Engineer: The target is the E3 ubiquitin-protein ligase RNF25: MKPDRSSPWEVYITLHPATAEDQDSQYVCFTLVLQVPAQYPNEVPQISIRNPRGLSDEQIHKISQALGHVAKAGLGTAMLYELIEKGKEILTDNNIPHGQCVICLYGFQENEAFTKTPCYHYFHCHCLARYIQHMERELQAQGQEQEQERHHAATKQVGPPDPAYI

The starting minibinder is: MSEEILEKVEKIGKKYNAEIIVLNDPASDGPEVLHIILYGMSPEERERVRRKIKKELRKILPPEKIRLVFLENLEEWFRENFEALLQ

In silico complex, binder last:
Amino acid sequence: MKPDRSSPWEVYITLHPATAEDQDSQYVCFTLVLQVPAQYPNEVPQISIRNPRGLSDEQIHKISQALGHVAKAGLGTAMLYELIEKGKEILTDNNIPHGQCVICLYGFQENEAFTKTPCYHYFHCHCLARYIQHMERELQAQGQEQEQERHHAATKQVGPPDPAYI
Amino acid sequence: MSEEILEKVEKIGKKYNAEIIVLNDPASDGPEVLHIILYGMSPEERERVRRKIKKELRKILPPEKIRLVFLENLEEWFRENFEALLQ
């Protein structure tokens, strides 16, 4: 079907770092939006970025500039694939989230172990481990405190809890 | 395409280790075209995954509004086929 020359085609693709077999290591992403004019490839596509995750405004601006340069260098030839590959390359080289660990409120460095939720909340692995360990100790202390209160309140010995109640 | 639908499409892509490209001609009432690139699969696994992806996408978008194109190579698609979609 021939397109309406006054209305450019739109291409949407969400880009991730090149760690496709390890999706849990893809800490940053954005959706690349390309508006492809009728004169493409003799006119560059309009490039925009949506839904960035883990990227600062400065990084988003630099990505837009880098993609613009690739498009201009490719004038006269099909270059949409090169734009997609460049976007993936930049994310791969900058796969450290711009943001803070939810627990300690400090940022992330290249040599640190960190993880993310599917909704893009980030944690240092050691911070998450300490938080989980603290919660486990808190629950155990509550159980021990409740057990001691029962023994002090009663003159009769109470038998062990029935395991099936769990 | 709405942000909500794009997020659902991205989730499906991650679930099946597939890259999904949405192509939209806003001047046309024709269907949105989803190009789905499947990586690292045997022919048998590819066919099984193709059916599962088709089923899940049909829950999000009405069948008359989408067309699915399954691919093995993104670069080959852009070089050999994208120009035909523009004509």
């Amino acid at each position: 079907m021939k397109p309406d020359r006054s209305s450019p085609w739109e291409v949407y693709i969400t880009l991730h770092p090149a760690t496709a077999e390890d999706q849990d290591s893809q800490y940053v992403c954005f959706t690349l939006v390309l508006q492809v004019p009728a004169q493409y490839p003799n006119e560059v596509p309009q490039i925009s970025i949506r839904n960035p995750r883990g990227l600062s405004d400065e990084q988003i601006h630099k990505i837009s500039q880098a993609l613009g340069h690739v498009a201009k260098a490719g004038l006269g030839t099909a270059m949409l694939y090169e734009l997609i590959e460049k976007g993936k390359e930049i994310l791969t080289d900058n796969n450290i989230p711009h943001g803070q660990c939810v627990i300690c409120l400090y940022g992330f460095q290249e040599n640190e172990a960190f993880t993310k939720t599917p909704c893009y909340h980030y944690f240092h692995c050691h911070c998450l481990a300490r938080y989980i360990q603290h919660m486990e100790r808190e629950l155990q202390a509550q159980g021990q405190e409740q057990e001691q209160e029962r023994h002090h309140a009663a003159t009769k010995q109470v038998g062990p809890p029935d395991p099936a109640y769990i | 395409m709405s942000e909500e639908i794009l997020e659902k499409v991205e989730k499906i892509g991650k679930k099946y280790n597939a890259e999904i490209i949405v192509l939209n001609d806003p001047a046309s009432d024709g269907p949105e075209v989803l190009h789905i690139i499947l990586y690292g699969m045997s022919p048998e696994e590819r066919e099984r995954v193709r059916r599962k992806i088709k089923k899940e996408l049909r829950k999000i978008l009405p069948p008359e509004k989408i067309r699915l194109v399954f691919l093995e190579n993104l670069e080959e698609w852009f070089r050999e086929n994208f120009e035909a979609l523009l004509q």

Every structure and outcome here is computed, with nothing measured. How does I21T, in the binder's first strand, fare?

Analyst: It ranks far lower than the start. I21 rests against target I13, whereas the threonine candidate cannot be placed reliably. A smaller, polar side chain probably suits that hydrophobic spot poorly.

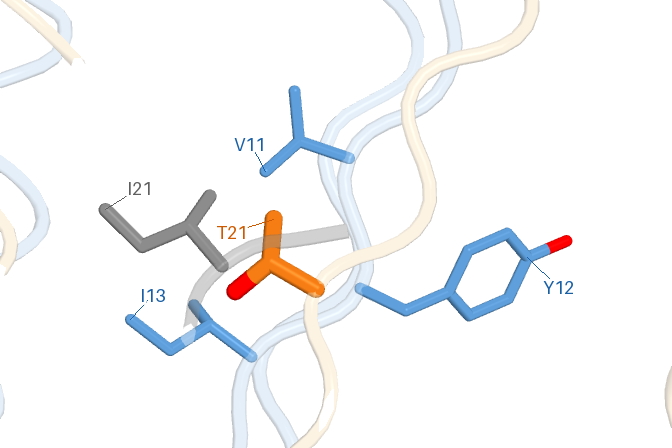
Binder edit I21T with target V11, Y12 and I13, showing the old side chain in gray, the new in orange and target residues in blue. Dashes in these pictures mark polar contacts in a single prediction; only those that persist from model to model count as bonds in the text.

Engineer: What about V22I, next door?

Analyst: That ranks far higher and becomes the incumbent. Both residues pair backbones with target Y12 and lie against it, and binder M1 now meets that tyrosine too. The extra carbon may fill the space beside the ring better.

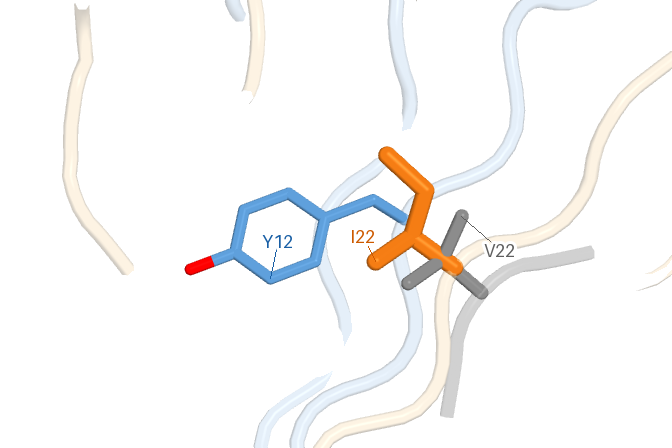
Binder edit V22I with target Y12.

Engineer: And E75I, in the third helix?

Analyst: It is predicted to be severely damaging. E75 leans on target Y81, and with isoleucine no dependable arrangement emerges. A beta-branched side chain may suit the helix poorly, or the position may need polarity.

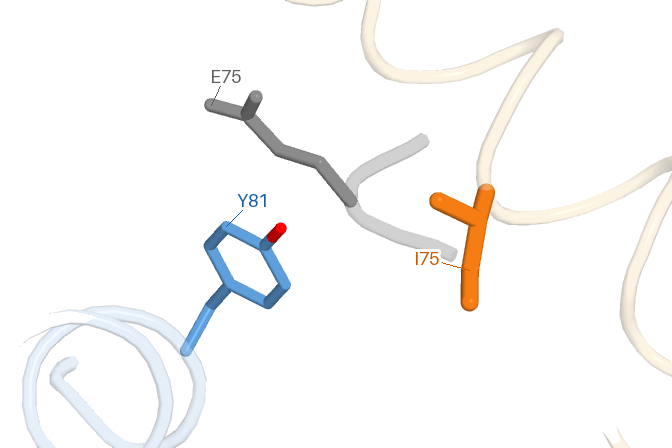
Binder edit E75I, laid onto the earlier design's pose, with target Y81.

Engineer: What does Y39Q do in the second strand?

Analyst: The candidate ranks lower. Neither residue touches the target consistently, yet the binder shifts: its M1 leaves target Y12, and its P26 leaves target S7 and P8. The effect looks indirect, perhaps through the binder's fold.

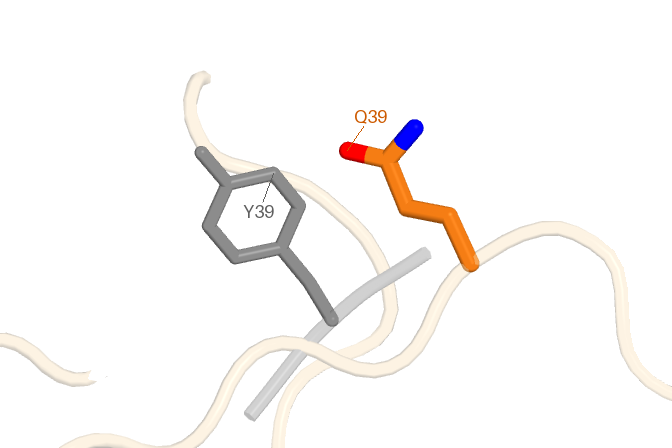
Binder edit Y39Q, with the old binder laid onto the new pose.

Engineer: How about K14R, in the first helix?

Analyst: It is predicted to be advantageous and joins V22I in the incumbent. Lysine only grazes target Y120. Arginine lies against target H16 and Q23 and hydrogen-bonds to them and to Q26. Its broad guanidinium group plausibly suits this polar patch, despite the like charge of target K116 nearby.

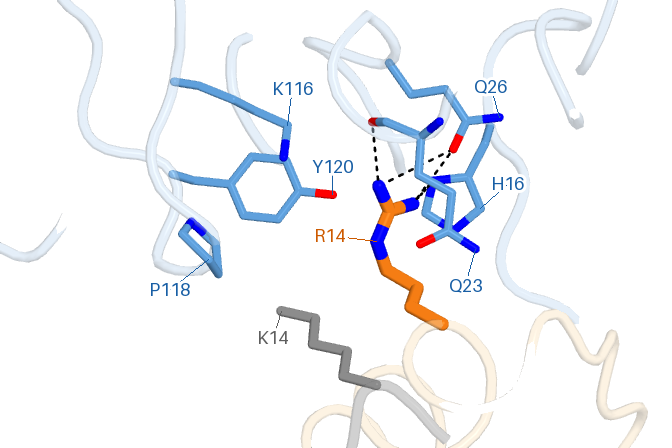
Binder edit K14R with target H16, Q23, Q26, K116 and Y120.

Engineer: And L74F, in the third helix?

Analyst: It ranks far lower. Phenylalanine keeps leucine's contact with target Y81 and adds I84, but binder E83 and L86 lose their packing against target Y40 and V36, respectively. The bulkier ring may unsettle the rest of the helix.

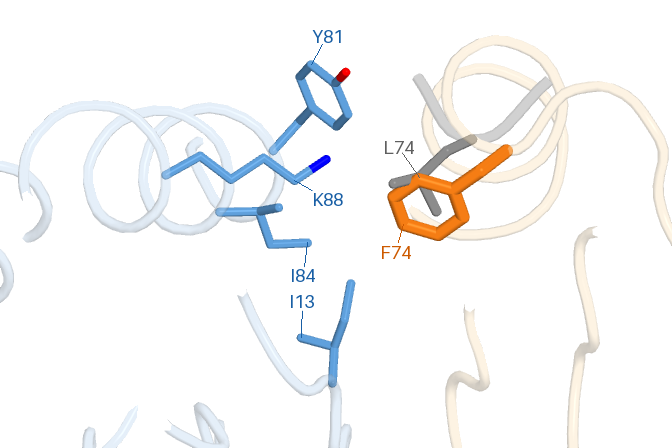
Binder edit L74F with target I13, Y81, I84 and K88.

Engineer: What comes of D29E, in the loop after the first strand?

Analyst: It is predicted to be tolerated, with no gain, so the incumbent stays. Neither acidic residue makes lasting contact with the target.

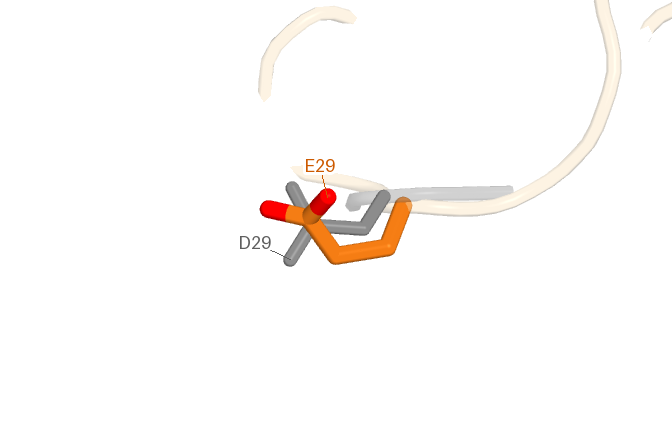
Binder edit D29E in close-up.

Engineer: What if P26A in that loop comes with L74T?

Analyst: The pair ranks lower. A26 keeps proline's contact with target E10 and adds packing and a backbone hydrogen bond to P8. T74, however, lets go of target Y81, and binder R79 loses its salt bridge to target E82. A looser third helix could explain this, but neither edit is isolated.

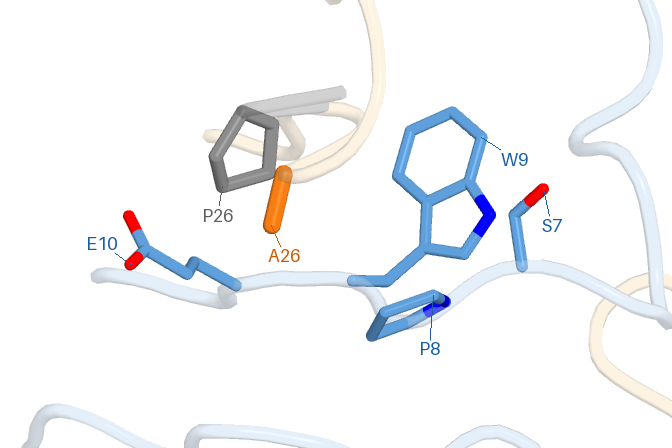
Binder edit P26A with target S7, P8, W9 and E10.

Engineer: And I21M together with E83G, in the third helix?

Analyst: They rank about level with the incumbent and are not kept. M21 retains target I13 and adds V11. G83 gives up glutamate's hydrogen bond and packing with target Y40 and only brushes A78, and the binder shifts. Gains and losses might cancel, or both edits might be mild.

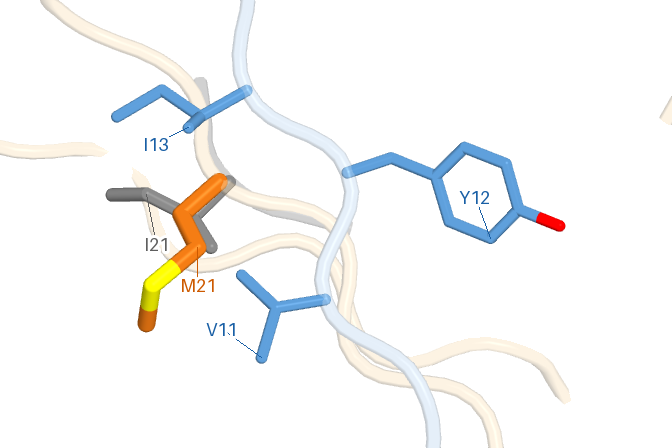
Binder edit I21M with target V11, Y12 and I13.

Engineer: How does Q87R fare at the binder's C-terminus?

Analyst: The ranking hardly moves, so Q87 stays. Glutamine skims target K2, while arginine settles against target P41 without evident benefit.

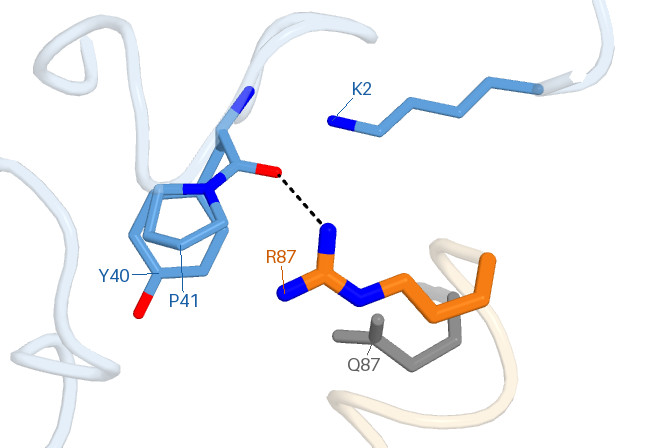
Binder edit Q87R with target K2, Y40 and P41.

Engineer: And Q87A?

Analyst: That is predicted to be damaging. Alanine has no persistent target contact, binder R79 loses target E82, and binder E83 loses target Y40. Since glutamine and arginine both serve, a long polar side chain may support the neighboring helix.

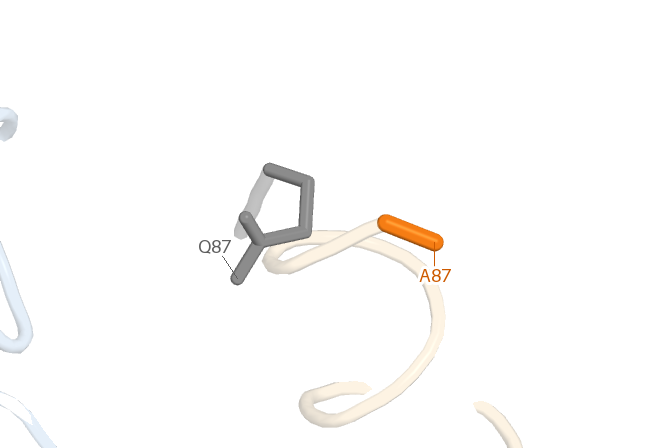
Binder edit Q87A, with the old binder laid onto the new pose.

Engineer: What about D25Y, just past the first strand?

Analyst: It is predicted to be tolerated, leaving the incumbent in place. Tyrosine keeps aspartate's contact with target W9 and trades a salt bridge to target R5 for packing against P3, as the binder shifts. That bridge appears replaceable.

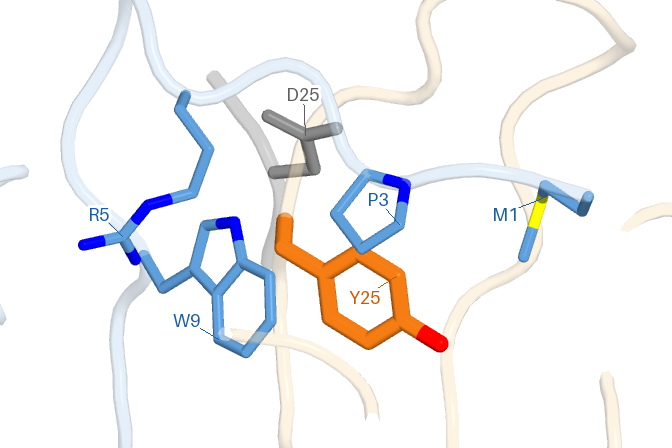
Binder edit D25Y with target M1, P3, R5 and W9.

Engineer: What happens with L74Q?

Analyst: The candidate ranks far lower. Leucine's packing against target Y81 gives way to glancing contacts, and binder E75 and R79 lose target Y81 and E82, respectively. Alongside the phenylalanine and threonine candidates, this suggests a need for both leucine's shape and its hydrophobicity.

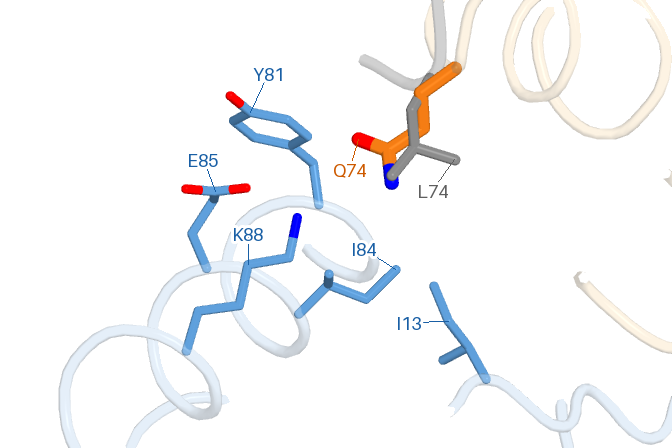
Binder edit L74Q with target I13, Y81, I84, E85 and K88.

Engineer: And I22L in the strand, with A27M in the loop?

Analyst: Together they rank lower. L22 keeps isoleucine's backbone pairing and packing with target Y12, and M27 rests on target R5, which alanine scarcely reaches. The contacts don't explain the drop, and neither edit can be singled out.

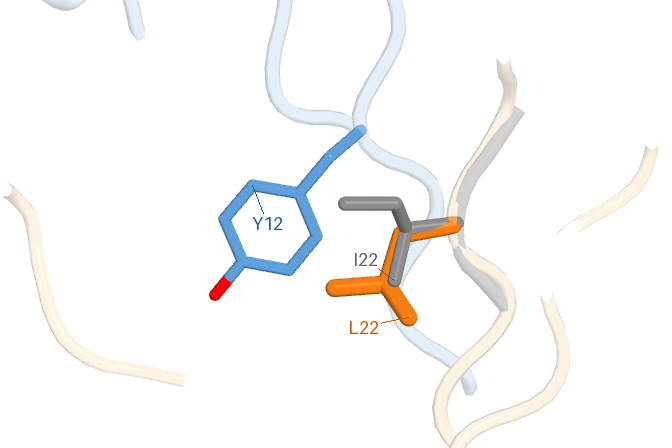
Binder edit I22L with target Y12.

Engineer: How about N24V with D25P, where the strand meets the loop?

Analyst: This candidate ranks higher and becomes the incumbent. V24 keeps the backbone pairing with target E10, replacing asparagine's additional hydrogen bond with packing against E10 and Y12. P25 stays on target W9 but gives up the salt bridge to R5. Valine favors strands and proline stiffens loops, so either or both may help.

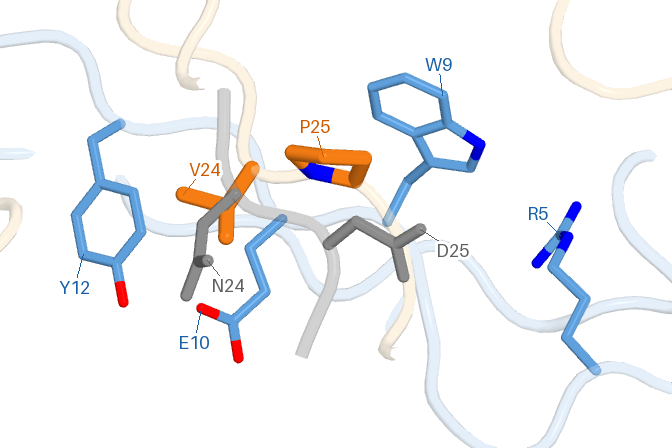
Binder edits N24V and D25P with target R5, W9, E10 and Y12.

Engineer: What does L85F do, late in the third helix?

Analyst: It ranks about the same and is not adopted. Either side chain lies against target W9, so the aromatic ring seems to add little.

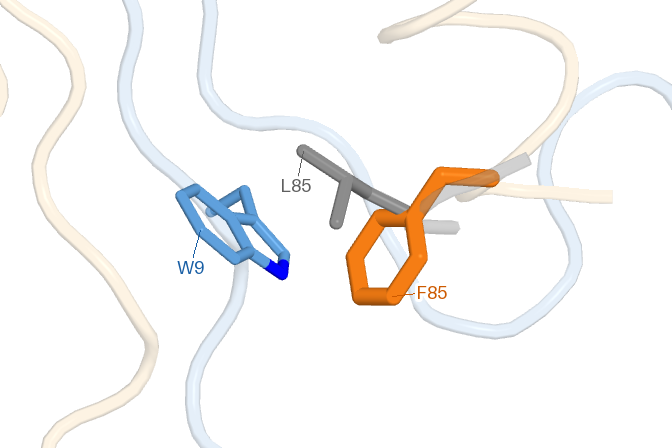
Binder edit L85F with target W9.

Engineer: And L86Q, beside it?

Analyst: It is predicted to be tolerated, though the incumbent keeps leucine. L86 nestles against target W9, V36 and Y40, which glutamine only brushes. The contacts don't explain why that loss leaves the ranking unchanged.

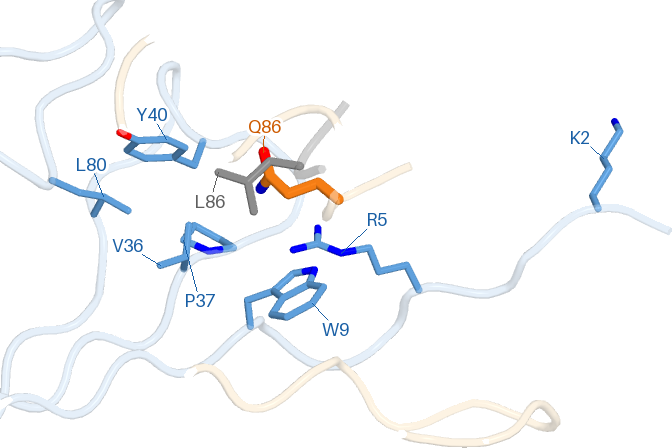
Binder edit L86Q with target R5, W9, V36, P37 and Y40.

Engineer: What about E10K, in the binder's first helix?

Analyst: The charge reversal ranks about level and is not kept. Both residues lie against target T14, and lysine hydrogen-bonds to it where glutamate bonds to target H16. Binder E19 also loses its salt bridge to target K88, with no clear net cost.

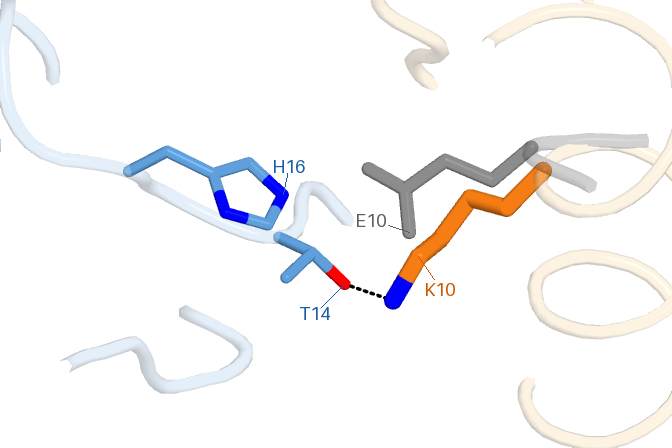
Binder edit E10K with target T14 and H16.

Engineer: Which design is best overall?

Analyst: The one carrying K14R, V22I, N24V and D25P. It ranks far higher than the start, and its interface is confidently predicted: MSEEILEKVEKIGRKYNAEIIILVPPASDGPEVLHIILYGMSPEERERVRRKIKKELRKILPPEKIRLVFLENLEEWFRENFEALLQ

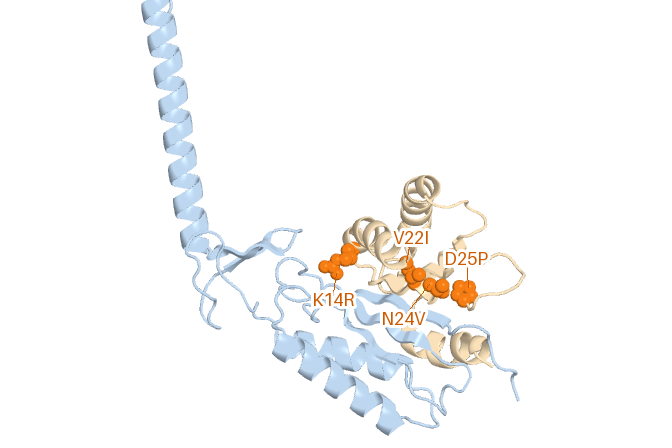
The whole final complex, with the target in pale blue, the binder in pale orange and side chains that differ from the start as orange spheres.

Engineer: What does this target want from a binder?

Analyst: The predictions favor a hydrophobic binder strand that pairs backbones with target E10 and Y12. Binder I21 covers target I13, binder L23 meets target W9 and V11, and isoleucine is strongly preferred to valine at 22. Binder V24 and P25, favored as a pair, continue the packing over target E10 and W9. At binder position 14, arginine suits the polar patch of target H16, Q23 and Q26.

In the binder's third helix, they favor L74 and E75 against target Y81. Binder F78 and F82 lie around target L80 in the model, though no edit tests them. Binder positions 10, 25, 29, 85 and 86 accept the alternatives tried.

The predictions argue against threonine at binder position 21, an aromatic or polar replacement for L74, isoleucine at 75, and alanine at 87. They also disfavor Y39Q, so even a residue without stable target contacts deserves care.